The target was a DUF5611 domain-containing protein.

Target sequence: MQEYPIKRGLTKDLETRAVSELKNCFGVAPEKTGKGYRIAFGALKRLDVIIGAGGKTVTIDTESDLSATDVVIIDTNKRFRKFLDAVTGFSTKERVKRAKSAAEG

Starting nanobody, numbered sequentially along its chain: EVQLLESGGGLVQPGGSLRLSCAASGRISDLDSMAWFRQAPGKERELVSEIFEFDLAIYADSVKGRFTISRDNSKNTLYLQMNSLKPEDTAVYYCNARFRSGGTSEQYWGQGTLVTVSS

Predicted complex (target, then binder):
Amino acid sequence: MQEYPIKRGLTKDLETRAVSELKNCFGVAPEKTGKGYRIAFGALKRLDVIIGAGGKTVTIDTESDLSATDVVIIDTNKRFRKFLDAVTGFSTKERVKRAKSAAEG
Amino acid sequence: EVQLLESGGGLVQPGGSLRLSCAASGRISDLDSMAWFRQAPGKERELVSEIFEFDLAIYADSVKGRFTISRDNSKNTLYLQMNSLKPEDTAVYYCNARFRSGGTSEQYWGQGTLVTVSS
Repeated sequence: MQEYPIKRGLTKDLETRAVSELKNCFGVAPEKTGKGYRIAFGALKRLDVIIGAGGKTVTIDTESDLSATDVVIIDTNKRFRKFLDAVTGFSTKERVKRAKSAAEG
Repeated sequence: EVQLLESGGGLVQPGGSLRLSCAASGRISDLDSMAWFRQAPGKERELVSEIFEFDLAIYADSVKGRFTISRDNSKNTLYLQMNSLKPEDTAVYYCNARFRSGGTSEQYWGQGTLVTVSS
């Protein structure tokens, strides 16, 4: 389970954007859960997307299929990273850079 | 941005084991993936193993069943457990960290650690 911050200016529409990006990136319609939204795809038996208070964060919880083939694993990871960038408004590079700056300040 | 420092290489007899470590500056959980590559003299650098989110990992066919990649986020460290070593595993092993967002990927490399498997 891992929590990701949402870029300022993108917090208002987080829930709608999360649903649309799950469809866009994974090609499956999410199931509404009491905690958020759920899909199954590729190397992920379960991907839960939990909407944080005020749309300021999104939390990801997963169950992996460790028997998945290399091709499926690589594809699933690529789609997940595309989803995360779209939903949060930050690239992976920007998230790493922000974490480094926070540790120094 | 991210600095990587490998250790654990050395000389080992065939059938032996080594555990490589890669200490990272910065948070390795924020990276897209981490990997081990190796390069034998006169050969191209090849992927040995790559670890992704959610503990998903891939391996080169030549090392499947013998090598295990793992990471410990509390120690900010990537590992490669190498068992049943063969002379053909002799190479410099490099730690790699990668970002894979919708365009060009960015990579960081360690200095390498030499593994020699010799009778």

All structures and binding effects described here were predicted by computation, and none is an experimental finding.

## Mutant 1: positions 30, 58 and 59

The starting nanobody, the first reference, received D to L at position 30 in CDR1, plus I to Y at position 58 and Y to T at position 59 in CDR2. Together they were predicted to diminish binding. I58 had rested against the target's D70, I73 and I74, while D30 and Y59 made only glancing contact. The mutant could not be placed reliably, so no new contacts explained the loss.

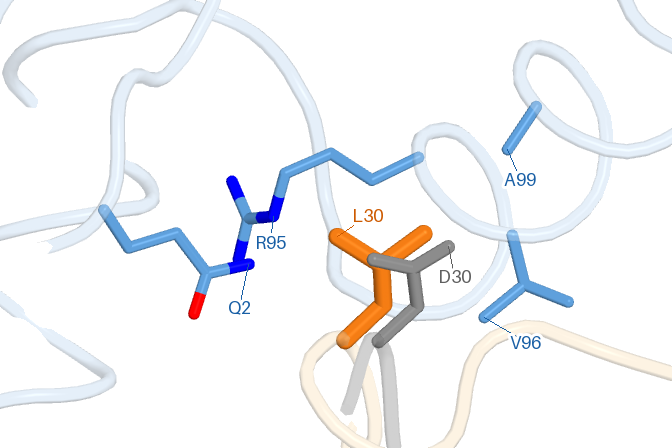
D to L at position 30 near target Q2, R95, V96 and A99, with the old side chain gray, the new one orange and target residues blue. Only one of the repeated predictions is pictured each time, with dashes for its possible hydrogen bonds; some don't hold up in repeat predictions, and the text doesn't count them.

## Mutant 2: positions 30 and 100

D to F at position 30, paired with R to Y at position 100 in CDR3, was expected to enhance affinity, and this mutant became the reference. F30 packed against the target's helical V96 and A99, which the aspartate had only brushed. Y100 grazed target T92 and K93, where R100 had grazed R81. Binder D32 also gained packing and a hydrogen bond with target T92, and binder S101 met target K93. An aromatic ring plausibly suited the nonpolar patch better than a carboxylate, although neither edit was tested alone.

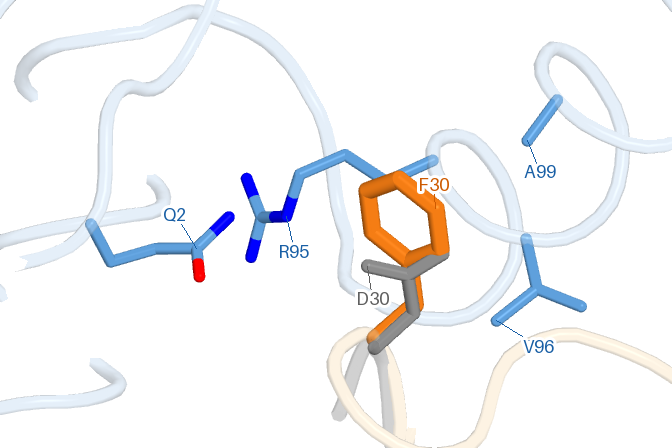
D to F at position 30, beside target Q2, R95, V96 and A99.

## Mutant 3: positions 29 and 32

Two CDR1 edits, S to H at position 29 and D to H at position 32, were predicted to destabilize the complex. H29 lost the serine's faint contact with target Q2. H32 still lay against target R81, but without the aspartate's salt bridge to it or hydrogen bond to target T92. Binder E53 lost its bridge to R81 too, and new packing there by binder Y100 apparently did not compensate.

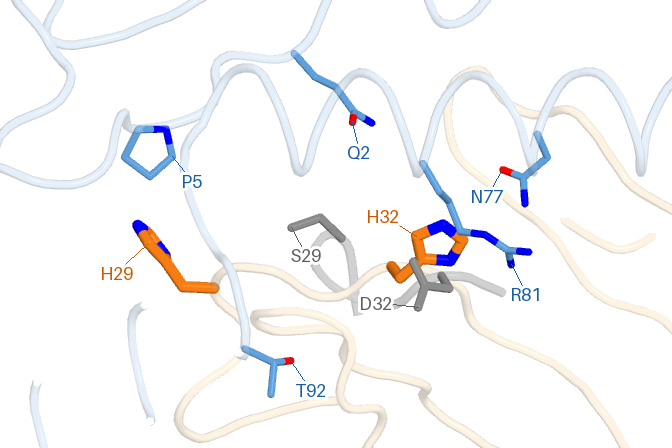
D to H at position 32 and S to H at position 29, with target Q2, R81 and T92.

## Mutant 4: position 56

On its own, L to I at position 56 in CDR2 was predicted to be very harmful. The leucine had fitted against the target's A43, S64 and I73, whereas the mutant had no dependable binding geometry. The two side chains are alike in size and hydrophobicity, which suggested that this site could not accommodate branching closer to the backbone.

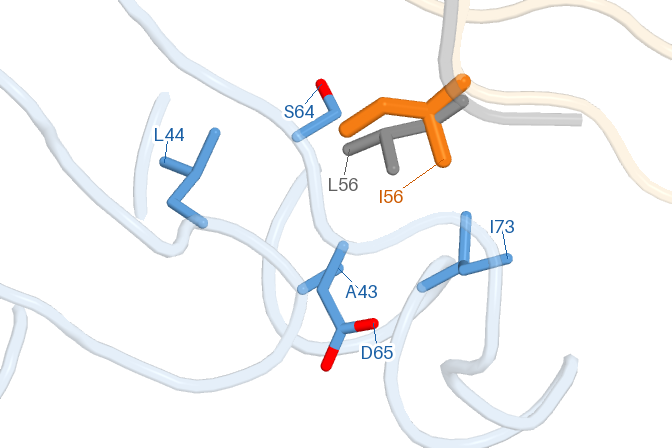
L to I at position 56, among target A43, L44, S64, D65 and I73.

## Mutant 5: positions 58 and 99

Combining I to P at position 58 with F to L at position 99 was expected to reduce affinity sharply. In the reference, I58 touched target D70 and I73, and F99 in CDR3 touched target T92 and K93. The mutant's placement was uncertain. Proline may have distorted the CDR2 backbone, but the two effects were not separated.

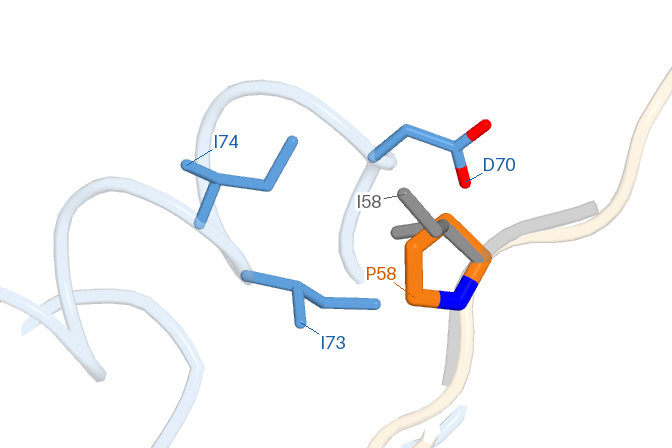
I to P at position 58, facing target D70, I73 and I74.

## Mutant 6: position 30

F to Y at position 30 was predicted to be harmless, leaving binding about unchanged, and the reference kept F30. Both rings covered the target's V96 and A99, so the added hydroxyl appeared to be tolerated without contributing anything.

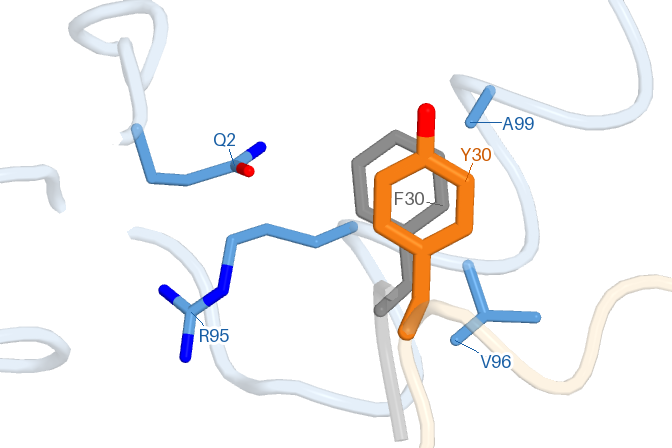
F to Y at position 30, next to target Q2, R95, V96 and A99.

## Mutant 7: position 31

A single CDR1 edit, L to F at position 31, was predicted to boost binding and was carried forward. L31 had skimmed target R81 and T92, F31 skimmed only R81, and binder S101 lost its packing against target K93. These contacts did not account for the gain.

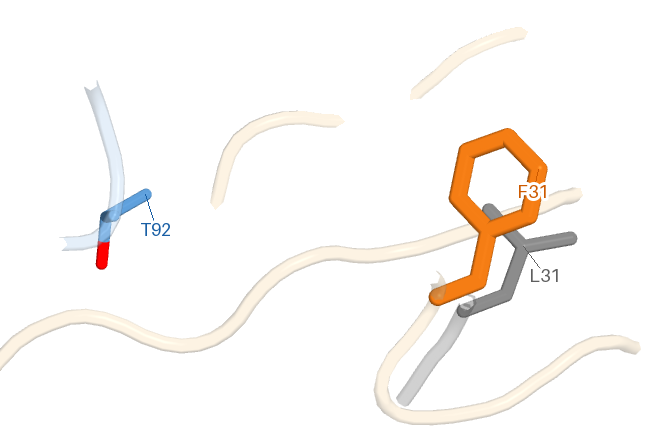
L to F at position 31, near target T92.

## Mutant 8: positions 30, 32 and 55

This mutant carried F to I at position 30, D to L at position 32 and D to E at position 55. The set was predicted to be harmful. I30 reached target V96 and A99, where F30 in this reference met only A99, and either acid at position 55 merely brushed target L66. L32 stayed against target R81 but could not form the aspartate's salt bridge, a plausible cost that was not isolated.

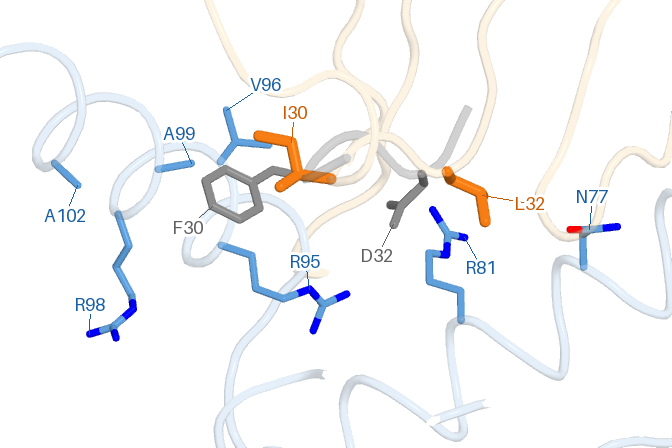
F to I at position 30 and D to L at position 32, with target N77, R81, V96 and A99.

## Mutant 9: positions 53, 99 and 101

E to P at position 53, F to L at position 99 and S to R at position 101 were together predicted to stabilize the complex greatly, and all three entered the reference. L99 contacted target T92, K93 and V96, where F99 had by then held only V96. R101 lay against target K93, whereas the serine had lacked a steady partner. In CDR1, S29 gained a hydrogen bond to target Q2, and F30 reached target Q2 and Y4.

P53 only grazed target N77, giving up the glutamate's packing on target F80 and its salt bridge to R81. Binder D32 lost its bridge to R81 as well. Broader packing seemed to outweigh both charge pairs, though no single edit could be credited. The presence of L99 here also made P58 the likelier problem in mutant 5.

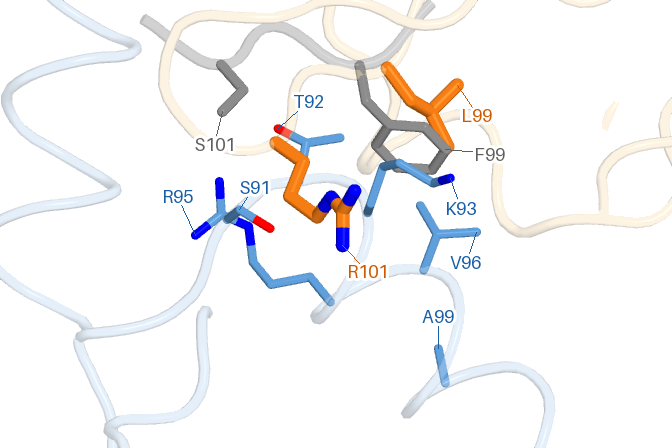
F to L at position 99 and S to R at position 101, along target T92, K93 and V96.

## Mutant 10: position 54

F to Y at position 54 in CDR2 was predicted to diminish binding severely. F54 had nestled among the target's L44, I60, T62 and F80, with a backbone hydrogen bond to S64. Y54 lost L44 and added a backbone hydrogen bond to T62, and the nanobody shifted. Binder F30 left target Q2 and R95, and binder E1 lost its backbone hydrogen bond to target K100. New salt bridges, from binder D32 and K64 to target R95 and D70 respectively, did not make up the difference. The largely nonpolar pocket probably had little room for a hydroxyl.

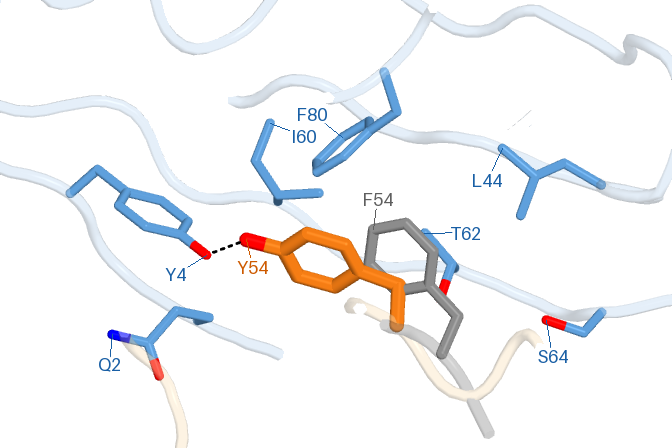
F to Y at position 54, among target L44, I60, T62, S64 and F80.

## Mutant 11: positions 52 and 54

With F to W at position 52 and F to L at position 54, a large reduction in affinity was expected. W52 added target I74 to the existing contacts with I73 and N77, but L54 kept only target L44 and F80. The binder moved, and its E1, S29 and Y100 lost hydrogen bonds. Leucine may have underfilled the pocket, or the bulkier tryptophan may have displaced the loop.

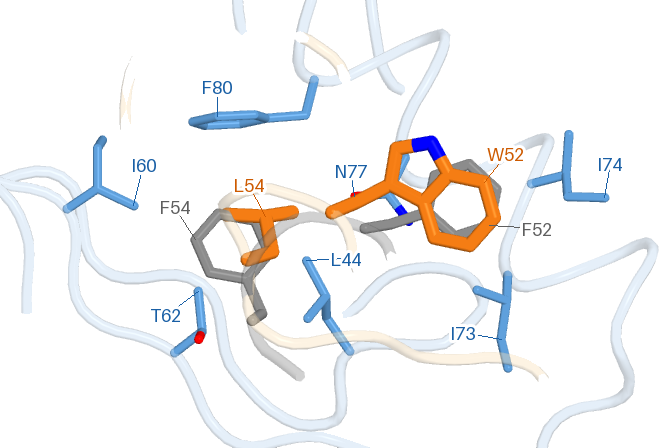
F to L at position 54 and F to W at position 52, with target L44, I60, I73, N77 and F80.

## Mutant 12: positions 54 and 100

F to Y at position 54 returned alongside Y to F at position 100, and the pair was predicted to be very harmful. In the reference, F54 filled its pocket, while Y100 leaned on target R81 and formed backbone-to-backbone hydrogen bonds with target T92 and K93. No trustworthy arrangement emerged for the mutant. Since Y54 alone had been so costly, little could be learned about F100.

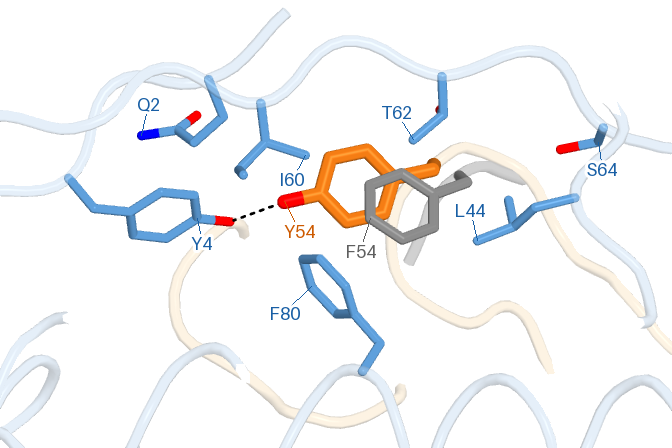
F to Y at position 54, shown with target Q2, Y4, L44, I60, T62 and F80.

## Mutant 13: position 32

D to W at position 32 was predicted to destabilize the complex markedly. Tryptophan kept contact with target R81 and reached N77, but gave up the aspartate's packing and hydrogen bond with target T92. Binder S29 and F30 both lost target Q2, and binder E1 lost its bond to target K100. The large ring seemingly disturbed the seating of CDR1.

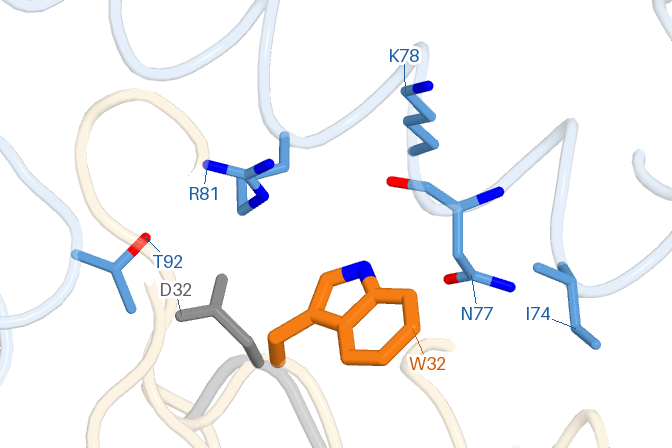
D to W at position 32, near target N77, R81 and T92.

## Mutant 14: positions 102 and 106

In CDR3, G to Q at position 102 and E to A at position 106 were expected to reduce affinity substantially. E106 had packed against target K93 and formed a salt bridge with it, while alanine scarcely reached it. Q102 lost the glycine's light touch on target S91, and elsewhere binder I58 gained target I74. The missing charge pair was a likely cause, although the loop may also have needed glycine's flexibility.

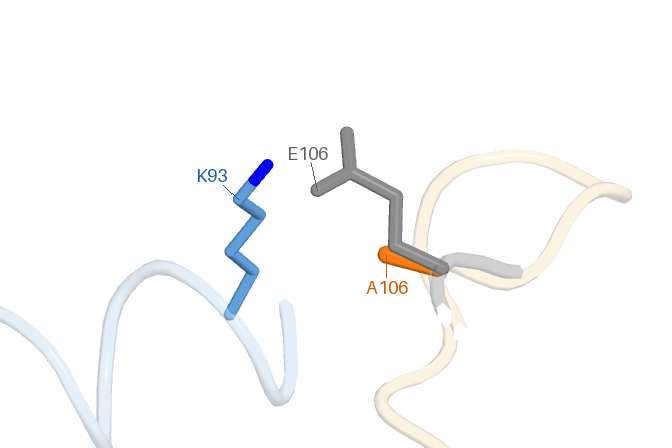
E to A at position 106, opposite target K93.

## Mutant 15: positions 99 and 106

L to K at position 99 came with E to K at position 106. These edits were predicted to diminish binding greatly. Neither lysine held a steady contact, so the leucine's packing on target T92, K93 and V96 vanished along with the salt bridge to K93. Binder E1, S29 and F30 also lost contacts. Repulsion between the new positive charges and target K93 was a reasonable explanation.

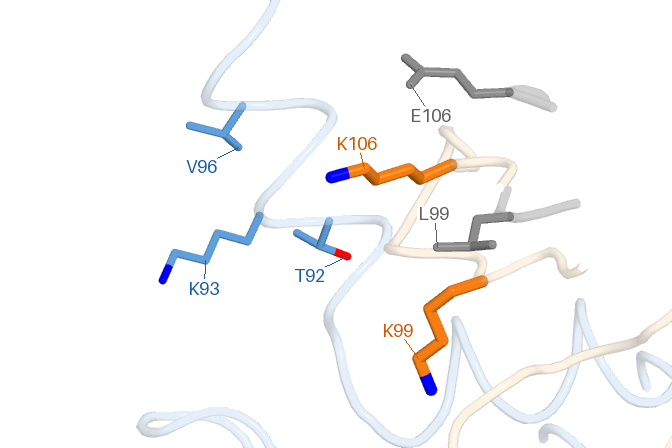
L to K at position 99 and E to K at position 106, with target T92, K93 and V96.

## Mutant 16: positions 29 and 54

The pairing of S to N at position 29 and F to I at position 54 was predicted to be highly harmful. N29 preserved the hydrogen bond to target Q2. I54 retained target L44, F80 and the backbone bond to S64, but traded the strand residues I60 and T62 for T76 and N77. Binder Y100 also lost its backbone bonds to target T92 and K93. As with leucine, a shorter aliphatic side chain appeared unable to span the pocket.

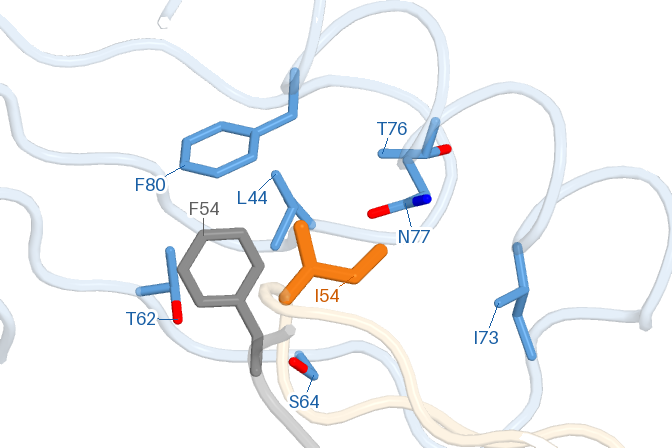
F to I at position 54, among target L44, T62, T76, N77 and F80.

## Mutant 17: positions 32 and 99

D to R at position 32, with the reversion of L to F at position 99, was predicted to destabilize the complex severely. D32 had contacted target R81 and T92, and L99 had covered target T92, K93 and V96. The mutant's contacts could not be assigned with confidence. Because earlier references had accommodated F99, suspicion fell more on placing an arginine beside target R81.

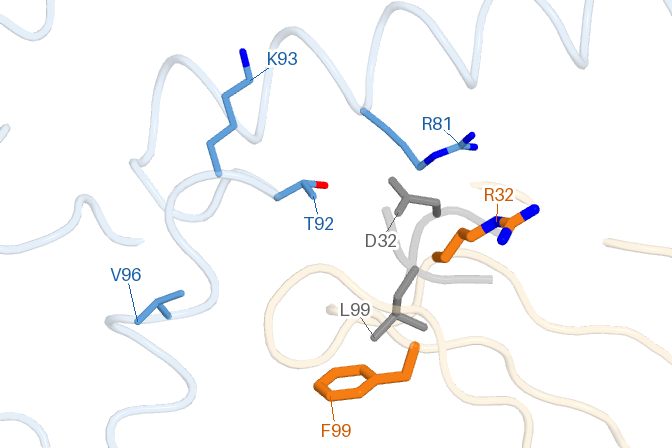
D to R at position 32 and L to F at position 99, with target R81, T92, K93 and V96.

## Mutant 18: positions 56, 100 and 106

L to N at position 56, Y to R at position 100 and E to G at position 106 were expected to reduce affinity steeply. N56 kept target I73 and hydrogen bonded to S64, but lost A43. R100 and G106 made no lasting contact, removing the backbone bonds to target T92 and K93 and the salt bridge to K93. Binder R101 left K93 too. Binder D32 regained its bridge to target R81, apparently too little to offset the loosened CDR3.

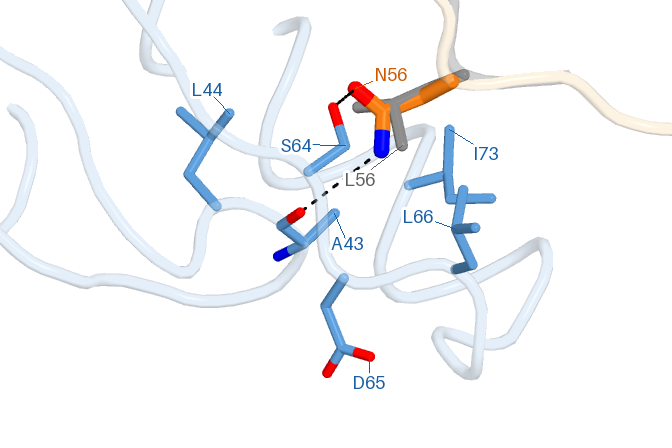
L to N at position 56, beside target A43, S64 and I73.

## The final design and the target's preferences

The best design overall was mutant 9, predicted to bind far better than the start, with a confidently modelled interface. It carried F30 and Y100 from mutant 2, F31 from mutant 7, and its own P53, L99 and R101.

Final sequence: EVQLLESGGGLVQPGGSLRLSCAASGRISFFDSMAWFRQAPGKERELVSEIFPFDLAIYADSVKGRFTISRDNSKNTLYLQMNSLKPEDTAVYYCNARLYRGGTSEQYWGQGTLVTVSS

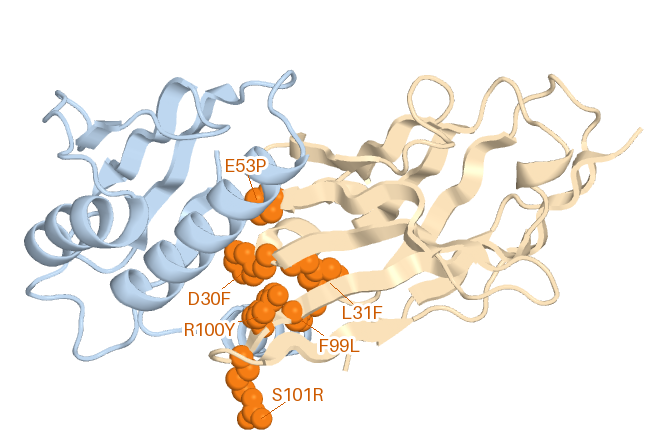
The final complex, with the target pale blue, the binder pale orange and side chains that differ from the start as orange spheres.

The predictions favored a closely fitted, hydrophobic CDR2: F54 in the pocket formed by target L44, I60, T62 and F80, L56 against target A43, S64 and I73, and F52 and I58 along the helix bearing I73. Single edits gave the firmest warnings, against tyrosine at position 54 and isoleucine at position 56. Aliphatic residues at position 54 and replacements of I58 also fared poorly, though only combinations were tried.

In CDR1, they favored phenylalanine or tyrosine at position 30 over target V96 and A99, phenylalanine at position 31, and a small, acidic D32 beside target R81 and T92. Every mutant replacing D32 lost predicted affinity, even though the final design had no salt bridge to R81.

In CDR3, the preferred arrangement surrounded target T92 and K93 with a nonpolar L99, backbone hydrogen bonds from Y100, packing from R101 and an acidic E106. Mutants that removed this acid were all strongly disfavored, although each carried other edits. Across the interface, a new salt bridge or hydrogen bond did not rescue predicted binding when the established packing was disturbed.